Designing a nanobody against a Chryseobacterium T9SS sorting domain

A tyrosine on one of the target's strands is the landmark of this site, offering a broad ring to pack against and a hydroxyl for hydrogen bonding. The target is a T9SS type B sorting domain-containing protein from Chryseobacterium, possibly just one domain of it, and the binder is a 120-residue nanobody. All structures and binding changes described here come from a computational model, and none has been observed experimentally.

Target sequence: MRTKSGCYIGQKNFSIFNIPNAISPNADGVNDTWKISGLENYPGTEVYLYDRQGAIIYKEIIKKKPFQWDGKYDSQPVATGNYWYTIKVSDGRIYNGWLLIKNR

Starting nanobody: EVQLVESGGGLVQPGGSLRLSCAASGFTISSYVMAWFRQAPGKEREFVAESGTSGLTAYGASVVGRFTMSRDDSKNTVYLQMNSLRAEDTAVYYCAAGDKDREPGEFDYWGQGTLVTVSS

A model of the two together, with the target as the first chain:
């Protein structure tokens, strides 16, 4: 079992986030939402999701609840495709990546 | 025995470029999240860059757009390309690795560091 042993020189540890690169919101209980565990430990973190034209289709500022998003914009499933995300963690980390959303 | 060995540090003028390397042994980086951190004298350790197992990358706000992290799994090595260097980039740069299968994950392994000095 590993513990917080990476701080041999007295440095802060940083959480590693598992950020999925695909979801399929079809209510089968598998990959239906975009979930990123641990963001709730960094309140003030900003999550942005963009379409290919750069328009924001989702934004959340993290509070206390675990982050998850159901793949809907204005109560409608977004179109199948790749979406760009930016996550600005409150500790200064910036993640950029693509999320494949596969709607049926 | 797990080891991370940084290299490539040195003295560079402002506006210059430098490429750091971190060679891993005792484990295969393809299963790990790899990262660069830095620490200037008298300051807290600062996140610089991260490269995850799924191609995820992250950068610290102070370096985004200037630094690029890459990994070469076949050489078990990660790199940090540092461009448009500034005096405030002066620090000891550390390579770190964390097990992707932990939840929550933390960086368990650290190198000894390589010094980068940006000065005219």
């Amino acid at each position: 079992m590993r513990t917080k042993s990476g701080c041999y020189i007295g440095q802060k540890n940083f959480s590693i986030f598992n950020i999925p690169n695909a979801i399929s919101p079809n209510a089968d209980g598998v990959n239906d939402t975009w979930k990123i565990s641990g963001l709730e430990n960094y309140p003030g973190t900003e999550v942005y999701l963009y379409d290919r034209q750069g328009a924001i289709i989702y934004k959340e500022i993290i509070k206390k609840k675990p982050f998850q998003w159901d793949g809907k914009y204005d109560s409608q499933p977004v179109a199948t495709g790749n979406y760009w995300y930016t996550i600005k963690v409150s500790d200064g980390r910036i993640y950029n990546g693509w999320l494949l959303i596969k709607n049926r | 025995e797990v080891q991370l060995v940084e290299s490539g540090g040195g003295l560079v003028q402002p506006g210059g470029s430098l490429r750091l390397s971190c060679a891993a042994s005792g484990f295969t980086i393809s299963s790990y999240v790899m990262a660069w951190f830095r620490q200037a004298p008298g300051k807290e350790r600062e996140f610089v860059a991260e490269s995850g197992t799924s191609g995820l990358t992250a950068y610290g706000a102070s370096v985004v757009g200037r630094f690029t992290m890459s990994r070469d799994d076949s050489k078990n090595t990660v790199y940090l390309q540092m461009n448009s260097l500034r005096a405030e980039d002066t620090a000891v740069y550390y390579c770190a690795a964390g097990d992707k299968d932990r939840e929550p994950g933390e960086f368990d392994y650290w190198g000894q560091g390589t010094l980068v000095t940006v000065s005219s």

Numbering runs sequentially along each chain, without an antibody scheme. The tyrosine is target Y95, which binder E50, L56 and A58 in CDR2 surround at the outset. Nearby, binder Y59 and A61 make backbone hydrogen bonds to target I94 and G92. A target loop supplies another hydrophobic patch, with F14 meeting binder F37, F47 and F107, and I16 meeting binder V33 and F107. Each mutant is compared with the parent sequence, meaning the best design up to that point, and mutations are always in the binder.

We begin with Y to A at position 32, G to Y at position 98 and D to S at position 108, which together are expected to hurt. In the parent, Y32 in CDR1 has no persistent contact, while in CDR3 G98 grazes target I16 and D108 forms a salt bridge with target R2. The mutant cannot be placed reliably on the target. Crowding by the new tyrosine is plausible, but the mutations cannot be separated.

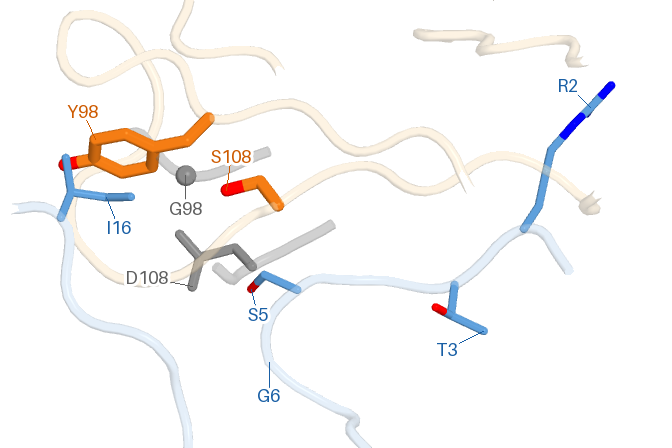
D to S at position 108 and G to Y at position 98 beside target R2, G6 and I16, with old side chains gray, new ones orange and target residues blue. These views use one predicted model apiece and draw its polar contacts as dashes; the text goes by what most predictions agree on, which may be fewer bonds.

With R to G at position 102 and D to N at position 108, both in CDR3, predicted binding is improved. Neither residue at 102 holds a contact, and the neutral N108 only brushes target R2, so that salt bridge appears dispensable. Binder Y59 loses its backbone bond to target I94, but binder K100 now meets target N18, and binder P104 meets target S15 and S37. CDR3 may be settling better against the loop. This mutant becomes the parent sequence.

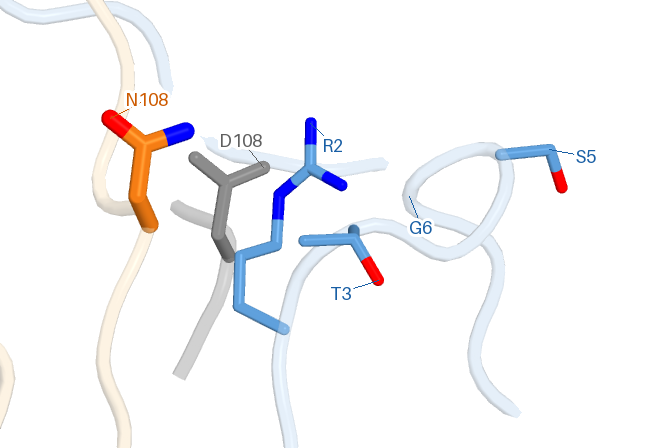
D to N at position 108, with target R2, T3, S5 and G6.

In CDR2, G to S at position 55 plus A to G at position 58 is predicted to improve binding. S55 gains light contact with target N96, G97 and W98, while G58 gives up alanine's packing on target Y95. The nanobody shifts, bringing its L56 against target Y85 and its T57 into a backbone hydrogen bond with target N96. Removing the methyl group may let the two backbones approach, although serine could contribute too. Both mutations are kept.

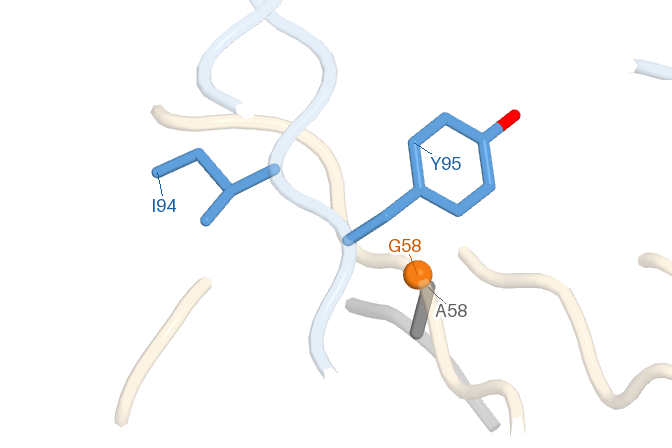
A to G at position 58, with target I94 and Y95.

Combining G to K at position 58 with P to D at position 104 makes the nanobody far less likely to bind, by the model. G58 lay lightly against target I94 and Y95, and P104 in CDR3 rested on target S15. No dependable arrangement emerges for the mutant. A long, charged lysine may not fit against the strand, but the aspartate cannot be excused.

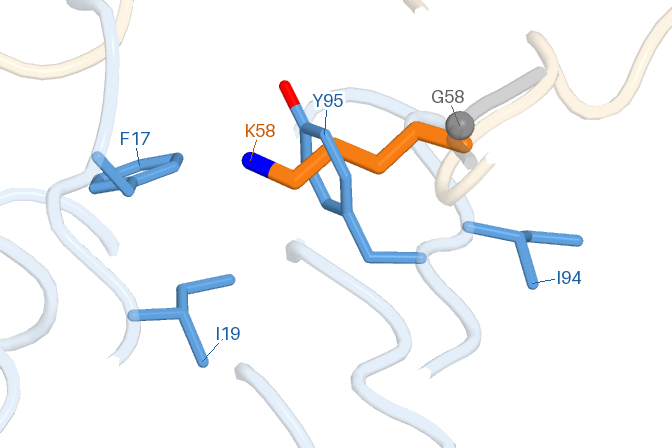
G to K at position 58, with the mutant laid onto the parent's pose near target F17, I19, I94 and Y95.

Restoring S to G at position 55, G to A at position 58 and N to D at position 108 is expected to hurt badly. A58 packs on target Y95 again, G55 loses touch with the strand, and D108 recovers no salt bridge. As the binder moves, its L56 leaves target Y85 and its T57 loses the bond to target N96. That backbone pairing seems more valuable than alanine's local packing.

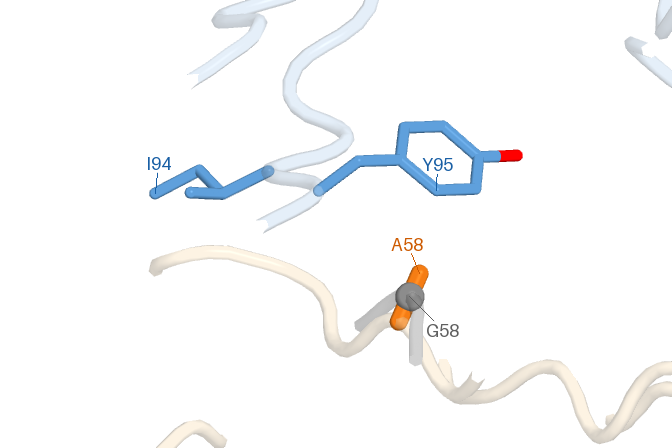
G to A at position 58, with target I94 and Y95.

The next mutant carries V to D at position 33, S to R at position 54 and P to G at position 104, and is expected to help. In CDR1, D33 packs on target I16 as valine did. In CDR2, R54 keeps serine's contact with target N21 and adds a hydrogen bond to target N18, a natural partner for its long polar side chain. G104 trades target S15 for a light touch on I16 and N18, and binder K100 gains contact with I16. All three are carried forward, with the credit unassigned.

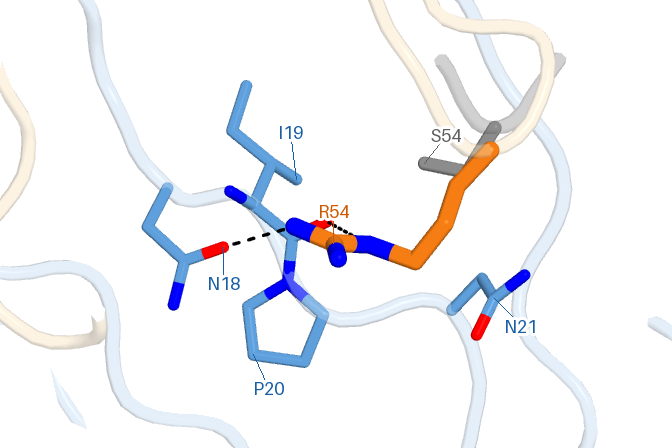
S to R at position 54, with target N18, I19, P20 and N21.

For R to I at position 54 with G to R at position 105, predicted binding is sharply reduced. Isoleucine still meets target N21 but cannot hydrogen bond to N18. In CDR3, R105 retains glycine's backbone bond to target I16 and adds packing there. Either the lost polar contact or the new bulk could be responsible.

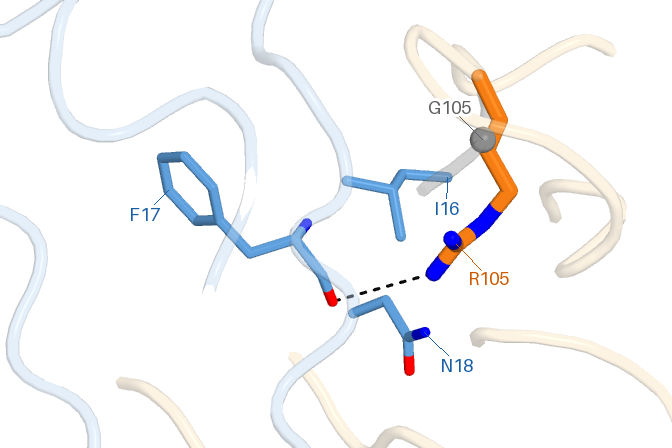
G to R at position 105, with target I16, F17 and N18.

On its own, G to P at position 58 is predicted to impair binding severely. Proline packs on target Y95, but the binder shifts, its L56 leaving target I19 and Y95 and its R54 leaving target N21. New contacts, including a salt bridge from binder E50 to target R93, do not compensate. Alongside the alanine and lysine mutants, this suggests that the strand leaves little room for a side chain here.

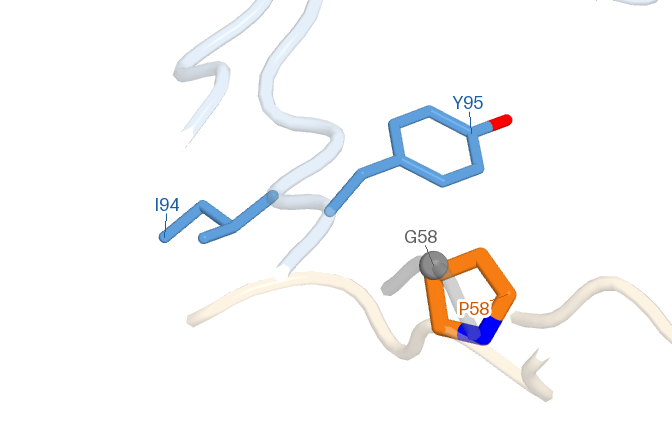
G to P at position 58, with target I94 and Y95.

Pairing R to T at position 54 with G to K at position 105 is expected to hurt considerably. T54 stays on target N21 and exchanges the bond to N18 for one to the backbone of target I19. K105 preserves the backbone bond to target I16, but binder K100 loses its packing there. A side chain at 105 may disturb the shape of CDR3, though the threonine confounds that reading.

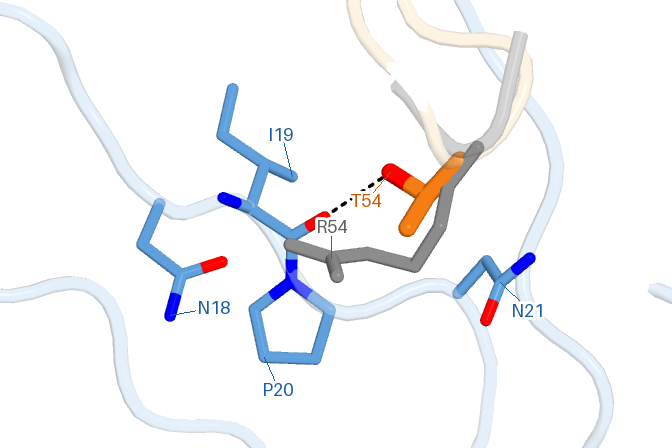
R to T at position 54, with target N18, I19, P20 and N21.

A single CDR3 mutation, G to V at position 98, leaves the mutant much less likely to bind, by the model. Valine packs on target I16, which glycine only skimmed, but the nanobody moves and its D33 and K100 both lose that residue. Binder E103 also loses a hydrogen bond to target S37. The added bulk probably displaces its neighbors, as the earlier tyrosine may have done.

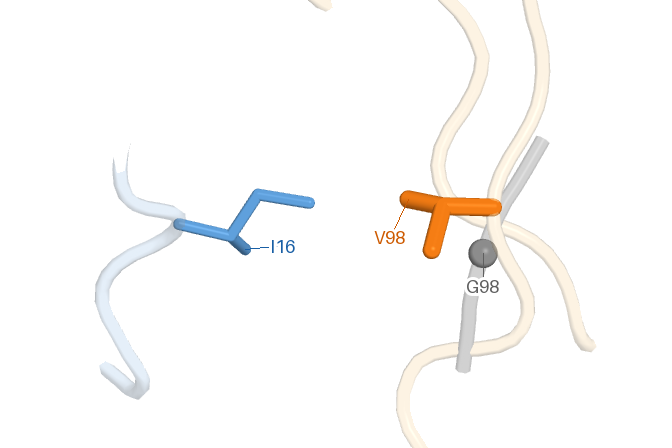
G to V at position 98, with target I16.

Predicted binding is greatly reduced by F to V at position 107. The parent's CDR3 phenylalanine lies against target I16, and with valine the model finds no convincing pose. A short, branched side chain presumably cannot cover this hydrophobic patch as the ring does.

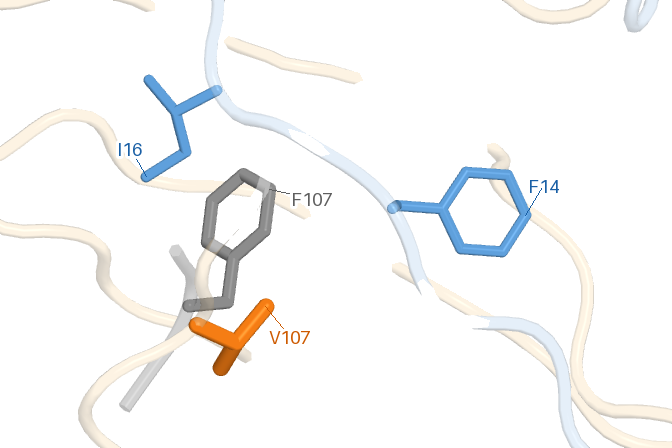
F to V at position 107, with the mutant laid onto the parent's pose beside target F14 and I16.

Introducing L to F at position 56 and G to F at position 105 is predicted to impair binding substantially. F56 in CDR2 keeps leucine's contacts with target I19 and Y95 but loses Y85. F105 keeps its backbone bond and packs on target I16 and N18, while binder E103 lets go of target S37. Either rigid ring may fit poorly despite the surface it offers.

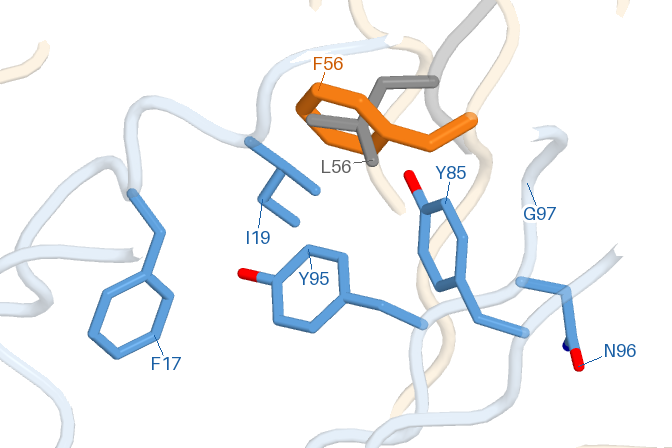
L to F at position 56, with target F17, I19, Y85, Y95, N96 and G97.

Together, D to I at position 33, K to H at position 100 and F to M at position 107 are expected to hurt a great deal. I33 and M107 still pack on target I16, but the binder shifts. H100 in CDR3 barely reaches target N18, whereas the longer lysine lay across both I16 and N18. Lost reach and the missing phenyl ring are both reasonable suspects.

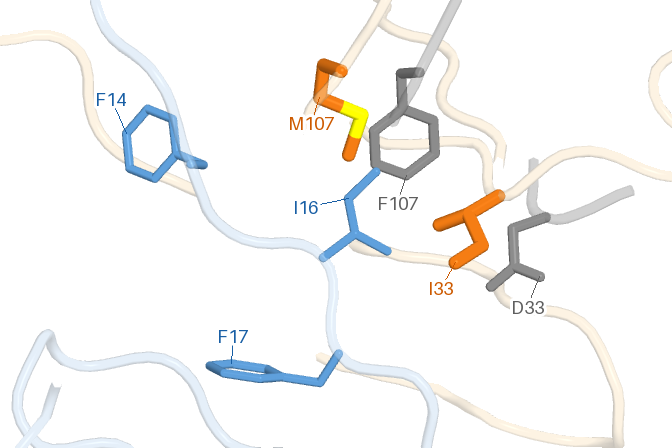
F to M at position 107 and D to I at position 33, with target F14, I16 and F17.

With S to P at position 55 and G to N at position 105, predicted binding is again much reduced. Position 55 moves from the edge of target N96 to the edge of target N21, and binder R54 loses N21 as the complex rearranges. N105 keeps the backbone bond to target I16. Proline may constrain CDR2, or CDR3 may need glycine's flexibility.

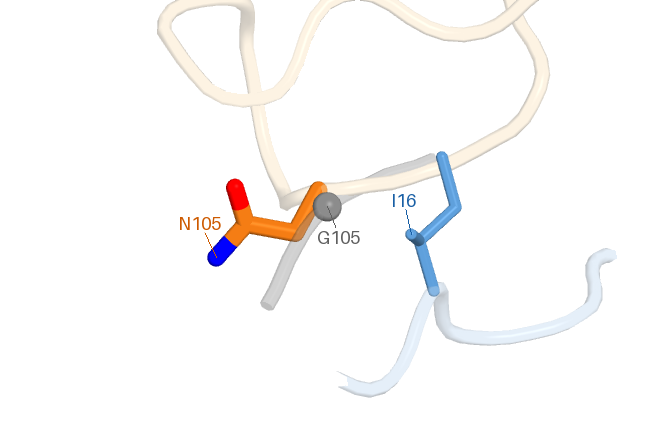
G to N at position 105, with the parent laid onto the mutant's pose beside target I16.

For D to E at position 33 with R to G at position 54, predicted binding is essentially unchanged, and the parent sequence stays. E33 still packs on target I16, while G54 loses the bond to target N18 and nearly all contact with N21. Unless glutamate compensates, arginine is not essential. That points suspicion toward position 105 in the earlier mutants that changed both 54 and 105.

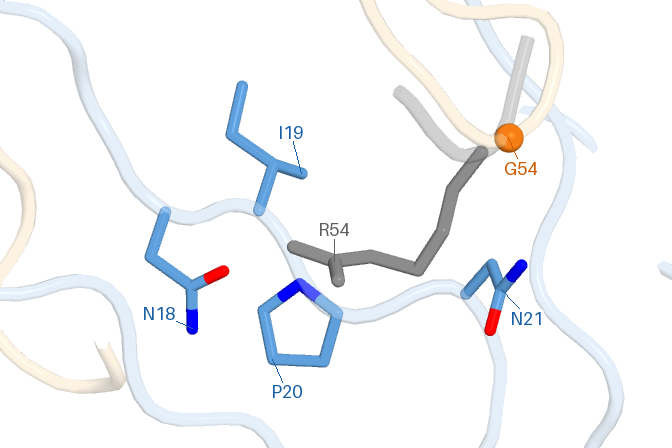
R to G at position 54, with target N18, I19, P20 and N21.

In CDR2, G to D at position 52 makes the nanobody more likely to bind, by the model. Glycine had no lasting contact, and aspartate only grazes target I19. Elsewhere, binder F47 gains packing on target Y95, while binder S55 settles on target G97 and hydrogen bonds to the backbone of target W98. The benefit is probably indirect, perhaps through the shape of CDR2, and the mutation is kept.

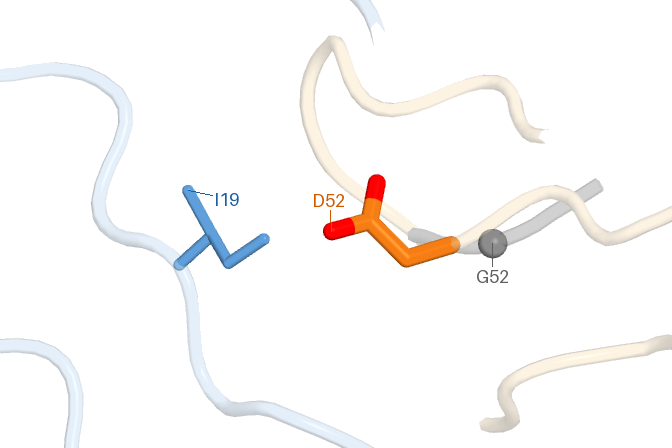
G to D at position 52, with target I19.

This mutant is the best overall, with a confidently modelled interface and predicted binding much improved over the start. It carries D33, D52, R54, S55, G58, G102, G104 and N108.

Final nanobody: EVQLVESGGGLVQPGGSLRLSCAASGFTISSYDMAWFRQAPGKEREFVAESDTRSLTGYGASVVGRFTMSRDDSKNTVYLQMNSLRAEDTAVYYCAAGDKDGEGGEFNYWGQGTLVTVSS

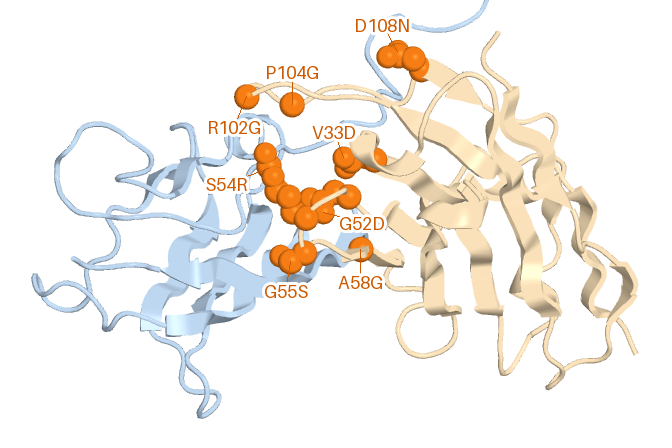
The whole final complex, with the target pale blue, the binder pale orange and side chains that differ from the start as orange spheres.

The predictions favor a binder that pairs with the target's strand and covers the neighboring loop. Binder T57, Y59 and A61 make backbone bonds to target N96, I94 and G92, while binder F47, E50 and L56 surround target Y95. That arrangement does best with glycine at 58, leucine at 56, a small polar serine at 55 and aspartate at 52. On the loop side, target F14 and I16 favor an aromatic ring at binder 107, supported by binder F37 and a long lysine at 100. Position 33 accepts either acidic residue, and R54 makes useful-looking but apparently optional hydrogen bonds.

The model argues against shrinking F107 or filling the glycines at 58 and 98. Glycine is also the safer choice at 105, although it was never replaced alone. Added packing is a poor bargain in these predictions when it displaces the contacts around target Y95 and I16.